Engineer: A phenylalanine stands out on one strand of the target, flanked by a proline and an isoleucine. The protein is an SLH domain-containing protein from Tissierella pigra, and our binder is a nanobody, numbered sequentially along its chain.

The target is: MKGEREMDKIKCMKKVIEVMLDGKEPKYLDFEEYIPETQDFAQLLYEMQENGYIKGFDFARAKGKPSIPFIDKDAKVTDLGIKFYKN

The starting nanobody is: QVQLVESGGGLVQAGGSLRLSCAASGSLASFDATGWYRQAPGKERELVAAIVNSDGSTYYADSVKGRFTISRDNAKNTVYLQMNSLKPEDTAVYYCAAPSLREGKDYWGQGTQVTVSS

Analyst: That is the target's Phe70, covered by the binder's Ala33, Tyr37, Ala50, Ala97, Pro99 and Asp106. Every structure and outcome here is computed, with nothing made or measured.

Engineer: What does L101R/K105R do in CDR3?

Analyst: It ranks far lower, with no reliable binding pose. The binder's Leu101 lies against the target's Thr38, Phe41, Ala42 and Pro69, while Lys105 only grazes Glu25. That largely nonpolar pocket probably suits a charge poorly.

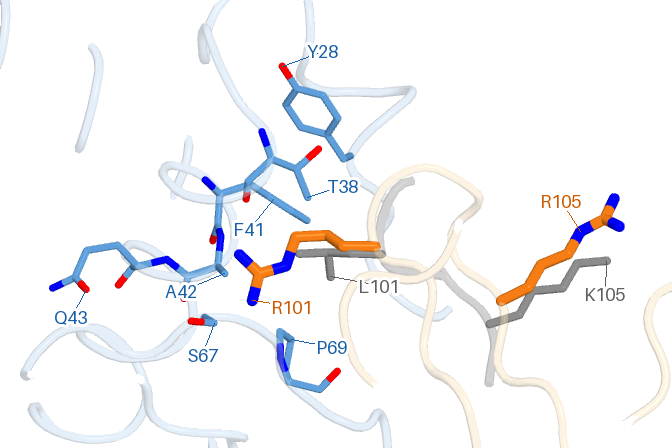
L101R/K105R overlaid on the earlier pose near the target's Thr38, Phe41 and Pro69, with old side chains gray, new ones orange and target residues blue. Throughout, dashed lines are the polar contacts of just the one model drawn; the discussion ignores those that don't recur across predictions.

Engineer: And D32L/T34D in CDR1?

Analyst: This mutant also ranks far lower and finds no dependable pose. The binder's Asp32 rests on the target's Ile68, and Thr34 brushes Phe70. A carboxylate near that ring may be costly, though either mutation could be responsible.

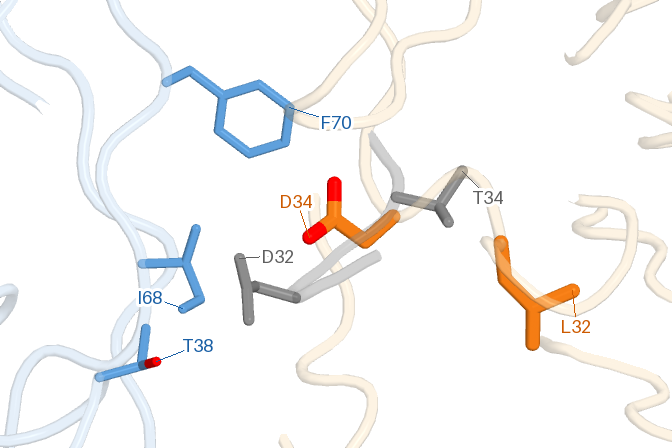
D32L/T34D overlaid on the earlier pose near the target's Ile68 and Phe70.

Engineer: What about V52I/D106T, in CDR2 and CDR3?

Analyst: It is predicted to bind more tightly and becomes the working design. Val52 only skims the target's Ala60 and Ala62, whereas the longer Ile52 reaches Ile68. Thr106 packs less than the aspartate but keeps its hydrogen bond to the backbone of the target's Ile71. The framework's Leu47 also gains Ala60 and Phe70. Added nonpolar contact may explain the gain.

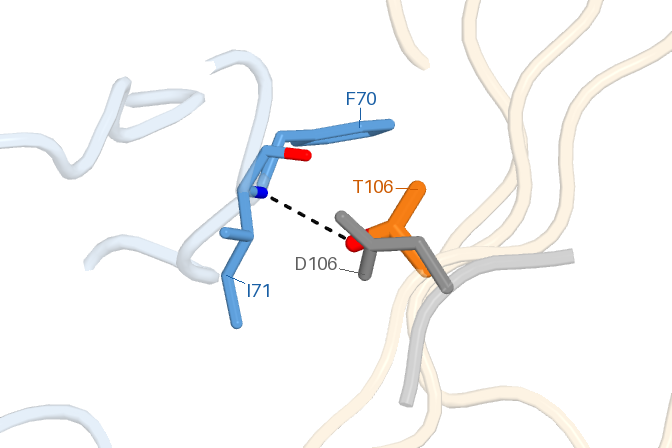
D106T beside the target's Phe70 and Ile71.

Engineer: How does A50W/T58I fare in CDR2?

Analyst: It ranks lower. Trp50 lies on the target's Ala60 instead of Phe70, and Ile58 loses threonine's faint touch on Ala62. The binder's Ile52 leaves Ile68 and its Tyr59 leaves Ala60, suggesting that the large ring displaces its neighbours.

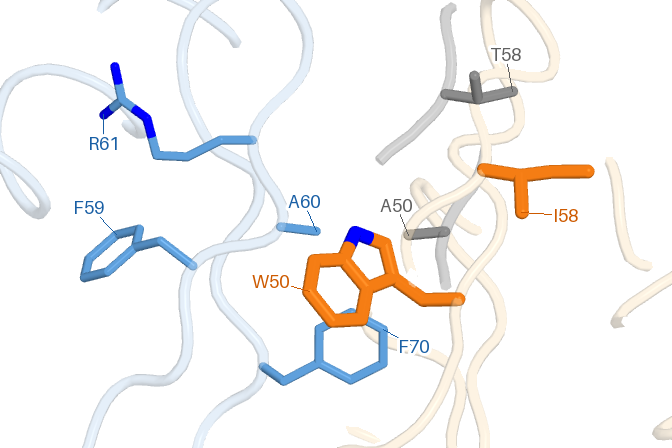
A50W/T58I near the target's Ala60, Arg61 and Phe70.

Engineer: Take G35N in CDR1 with S54T/Y59W in CDR2.

Analyst: The mutant ranks far lower, without a credible pose. In the working design, Gly35 sits close to the target's Phe70, Ser54 hydrogen-bonds to Gln39, and Tyr59 covers Ala60. Each replacement is larger, so crowding is plausible, but I cannot say where.

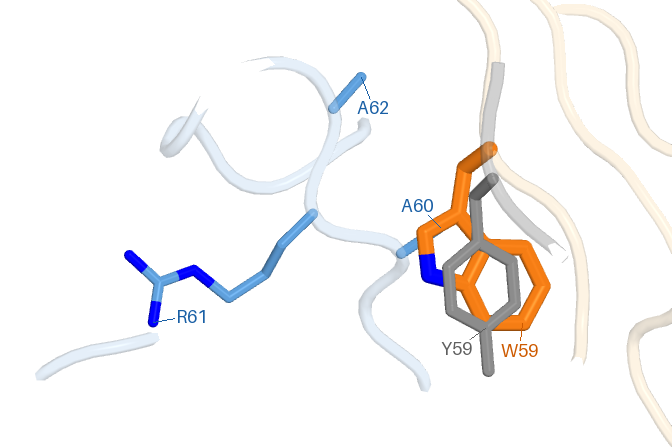
Y59W beside the target's Ala60, Arg61 and Ala62.

Engineer: And A50F/L101I?

Analyst: Predicted binding is weaker. Phe50 touches the target's Ala60 and Phe70. Ile101 keeps leucine's backbone hydrogen bond to Tyr28 and trades Ala42 for Ile68. As with Trp50, the binder's Ile52 loses Ile68, and Leu47 now loses Ala60 and Phe70, again hinting at too much bulk at 50.

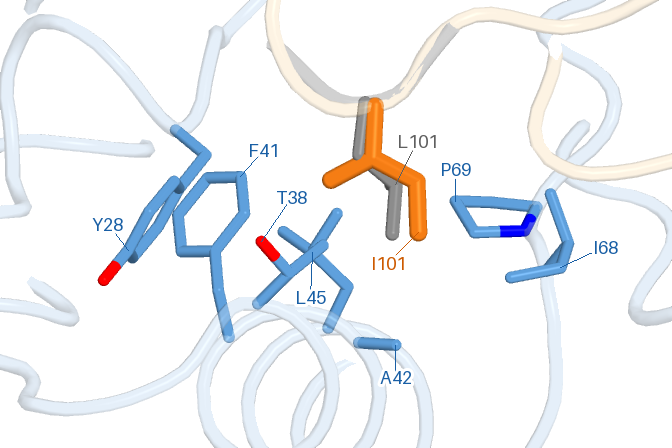
L101I among the target's Tyr28, Thr38, Phe41 and Ile68.

Engineer: Where does I52F/L101V/E103L land?

Analyst: It ranks below the working design. Phe52 spreads across the target's Ala60, Ala62 and Ile68, but the binder's Ala33 loses Ile68. Val101 holds Tyr28, Thr38 and Phe41 while releasing Ala42 and Pro69. In CDR3, Leu103 merely grazes Lys27, as the glutamate does. No single cause is isolated.

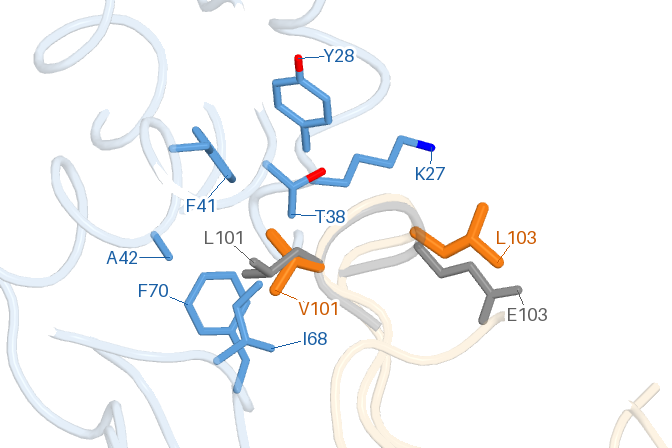
L101V/E103L near the target's Lys27, Tyr28, Thr38 and Phe41.

Engineer: What happens with G35R/S57G?

Analyst: It ranks far lower, and no convincing pose emerges. CDR2's Ser57 has only glancing contact with the target's Ala62 and Lys65. As with Asn35, there may be too little room for a side chain beside Phe70, although neither mutation at 35 appears alone.

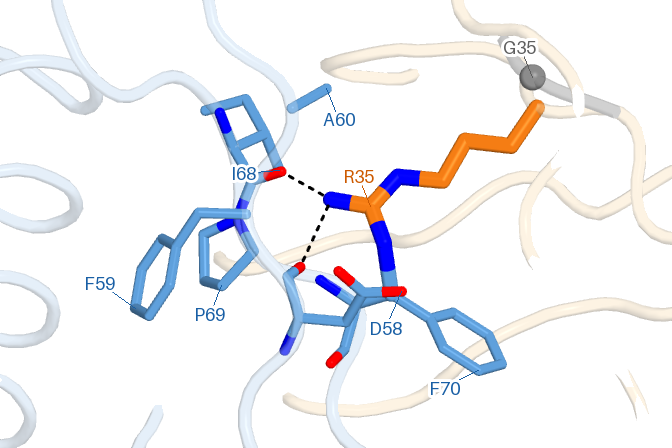
G35R near the target's Asp58, Ala60 and Phe70.

Engineer: And P99A/L101F, both in CDR3?

Analyst: This one is predicted to bind more weakly. Ala99 stays on the target's Phe70, as proline does. Phe101 keeps the Tyr28 bond and gains Leu45 and Ile68, but loses Thr38. The ring may fit the pocket awkwardly, though the contacts do not clearly explain the drop.

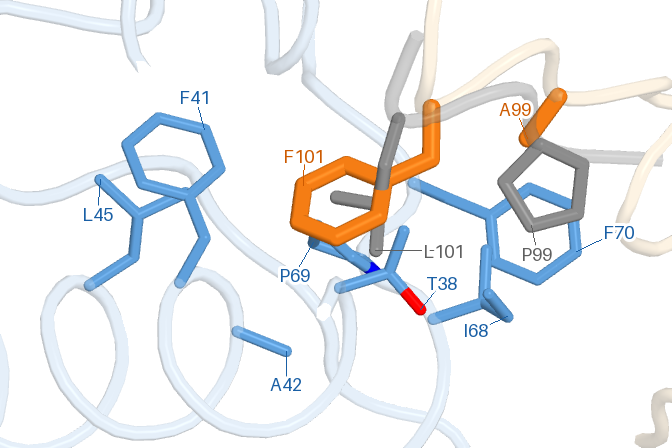
P99A/L101F near the target's Phe41, Leu45 and Phe70.

Engineer: What of three phenylalanines, I52F/P99F/T106F?

Analyst: The mutant ranks far lower and has no trustworthy pose. These replace side chains that meet the target's Ile68, Phe70 and Ile71 backbone, respectively. So many rings along one short strand probably crowd it.

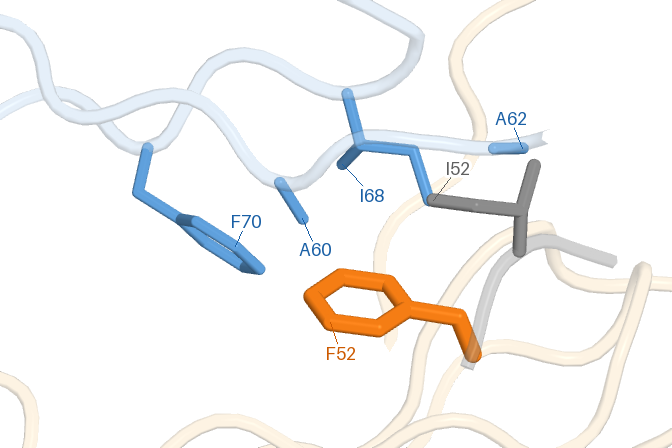
I52F near the target's Ala60, Ala62 and Ile68.

Engineer: How about S30L in CDR1 with Y59D?

Analyst: It ranks higher, so both mutations carry forward. Neither residue at 30 makes lasting contact. Asp59 gives up tyrosine's packing on the target's Ala60 to lie against Arg61 and hydrogen-bond to its backbone, plausibly helped by the opposite charges. The binder's Ile52 takes over Ala60 from Leu47, and Pro99 gains Pro69.

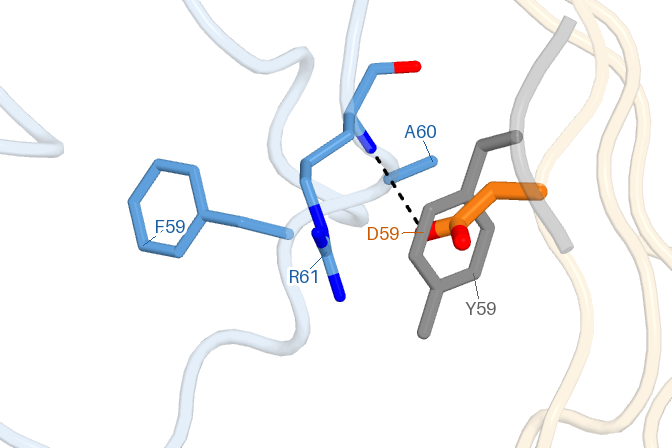
Y59D beside the target's Ala60 and Arg61.

Engineer: And S54R/D59Y/T106E?

Analyst: Predicted binding is far weaker, despite new contacts. Arg54 forms a salt bridge with the target's Glu37 and hydrogen-bonds to Gln39, while Glu106 keeps the Ile71 bond and packs on Phe70 and Ile71. However, Tyr59 abandons Arg61 for Ala60, and the binder's Ile52 loses Ala60 and Ala62. Those losses may outweigh the additions.

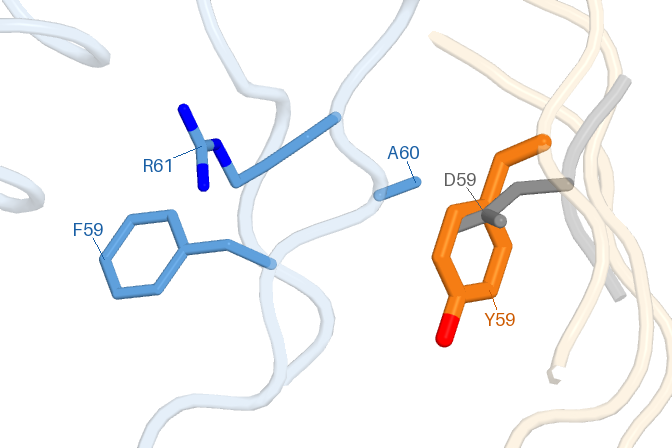
D59Y beside the target's Ala60 and Arg61.

Engineer: What does F31P in CDR1 do together with P99A/L101V?

Analyst: This mutant ranks higher and is the new working design. Position 31 stays off the target. Ala99 keeps Phe70 but drops Pro69. Val101 retains Tyr28, Thr38 and Pro69, exchanging Ala42 and Ile71 for Phe41 and Ile68. The binder's Leu47, Ala50 and Ser57 gain Asp58, Ala60 and Ala62, respectively, though Asp59 loses its hydrogen bond. Smaller side chains may seat the nanobody better, but P99A and L101V each appear in lower-ranked mutants too, so context seems to matter.

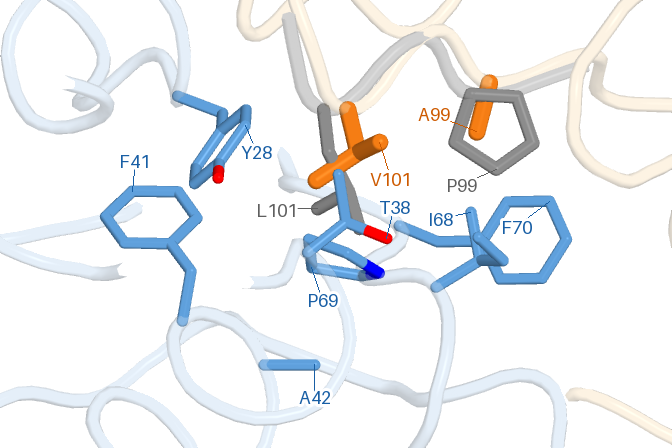
P99A/L101V near the target's Thr38, Phe41, Ile68 and Phe70.

Engineer: And D59Y/V101G?

Analyst: It ranks lower. Tyr59 rests on the target's Arg61, as aspartate does, but without the complementary charge. Gly101 loses the Tyr28 hydrogen bond and valine's packing, barely brushing the pocket. Leaving that space empty is the likelier cost.

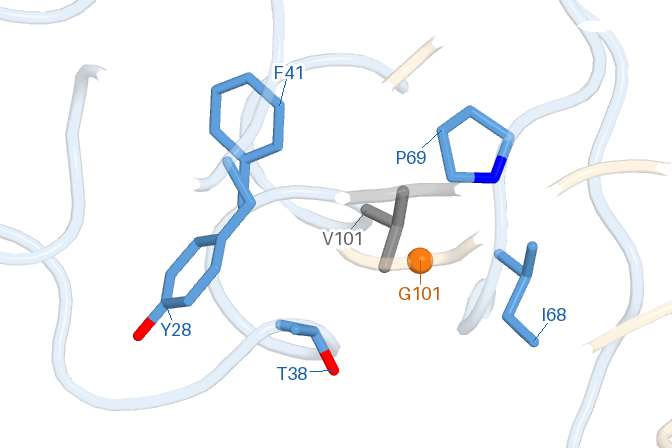
V101G near the target's Tyr28, Thr38 and Phe41.

Engineer: What about A33W/R102Y, in CDR1 and CDR3?

Analyst: It ranks far lower, with no reliable pose. The binder's Ala33 sits against the target's Ile68. Arg102 makes backbone hydrogen bonds with Tyr28 and Leu29, packs on Leu29 and forms a salt bridge with Glu32. Tyrosine cannot supply that charge, and tryptophan may not fit at 33.

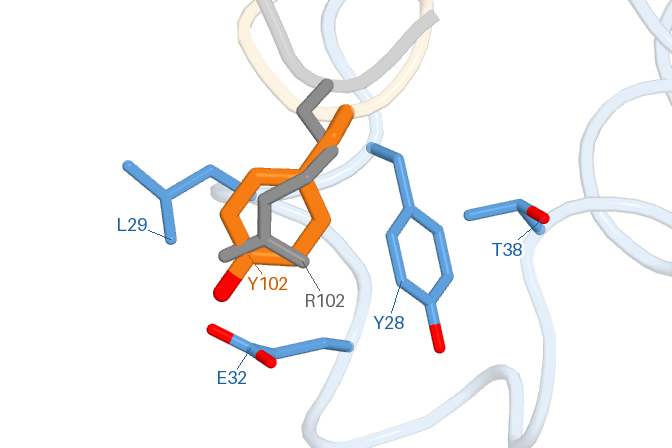
R102Y near the target's Tyr28, Leu29 and Glu32.

Engineer: And A33I/R102L/T106W?

Analyst: This too ranks far lower and lacks a dependable pose. It again enlarges 33 and removes the charge facing the target's Glu32, and it puts a big ring where Thr106 meets Phe70 and Ile71. Any of these could contribute.

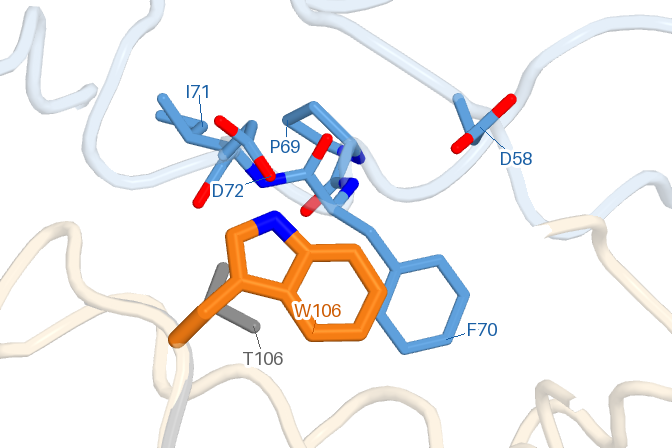
T106W overlaid on the earlier pose near the target's Phe70, Ile71 and Asp72.

Engineer: Which design comes out best overall?

Analyst: The one carrying S30L/F31P/V52I/Y59D/P99A/L101V/D106T. It ranks far higher than the start, with a confidently predicted interface.

Its sequence is: QVQLVESGGGLVQAGGSLRLSCAASGSLALPDATGWYRQAPGKERELVAAIINSDGSTDYADSVKGRFTISRDNAKNTVYLQMNSLKPEDTAVYYCAAASVREGKTYWGQGTQVTVSS

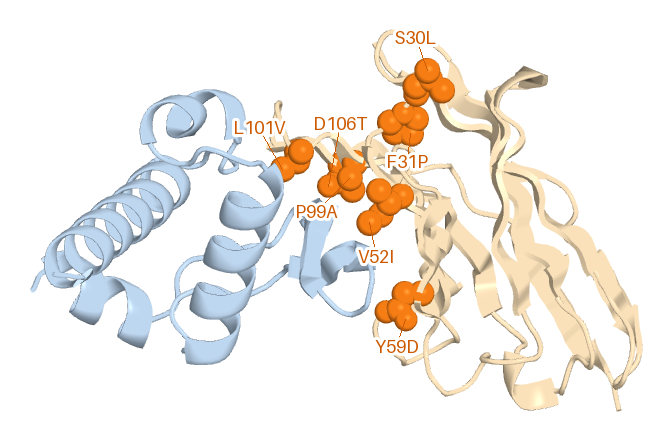
The final complex, with the target pale blue, the binder pale orange and side chains that differ from the start as orange spheres.

Engineer: So what does this target want from a binder?

Analyst: The predictions favor compact residues around its Ile68 and Phe70: alanine at binder positions 33, 50, 97 and 99, glycine at 35, and threonine at 106, bonding to the Ile71 backbone. They favor medium aliphatic side chains at 52, spanning Ala60 to Ile68, and at 101, in the pocket by Thr38 and Phe41.

Around that core, the best design pairs the binder's Arg102 with Glu32, Asp59 with Arg61, and the framework's Arg45 and Tyr37 with Asp72 and Asp58. It also keeps backbone bonds from 101 and 102 to Tyr28 and Leu29. Since every mutant combines mutations, these preferences are inferences, but the predictions argue against added bulk around Phe70, arginine or glycine at 101, and removing the charge at 102.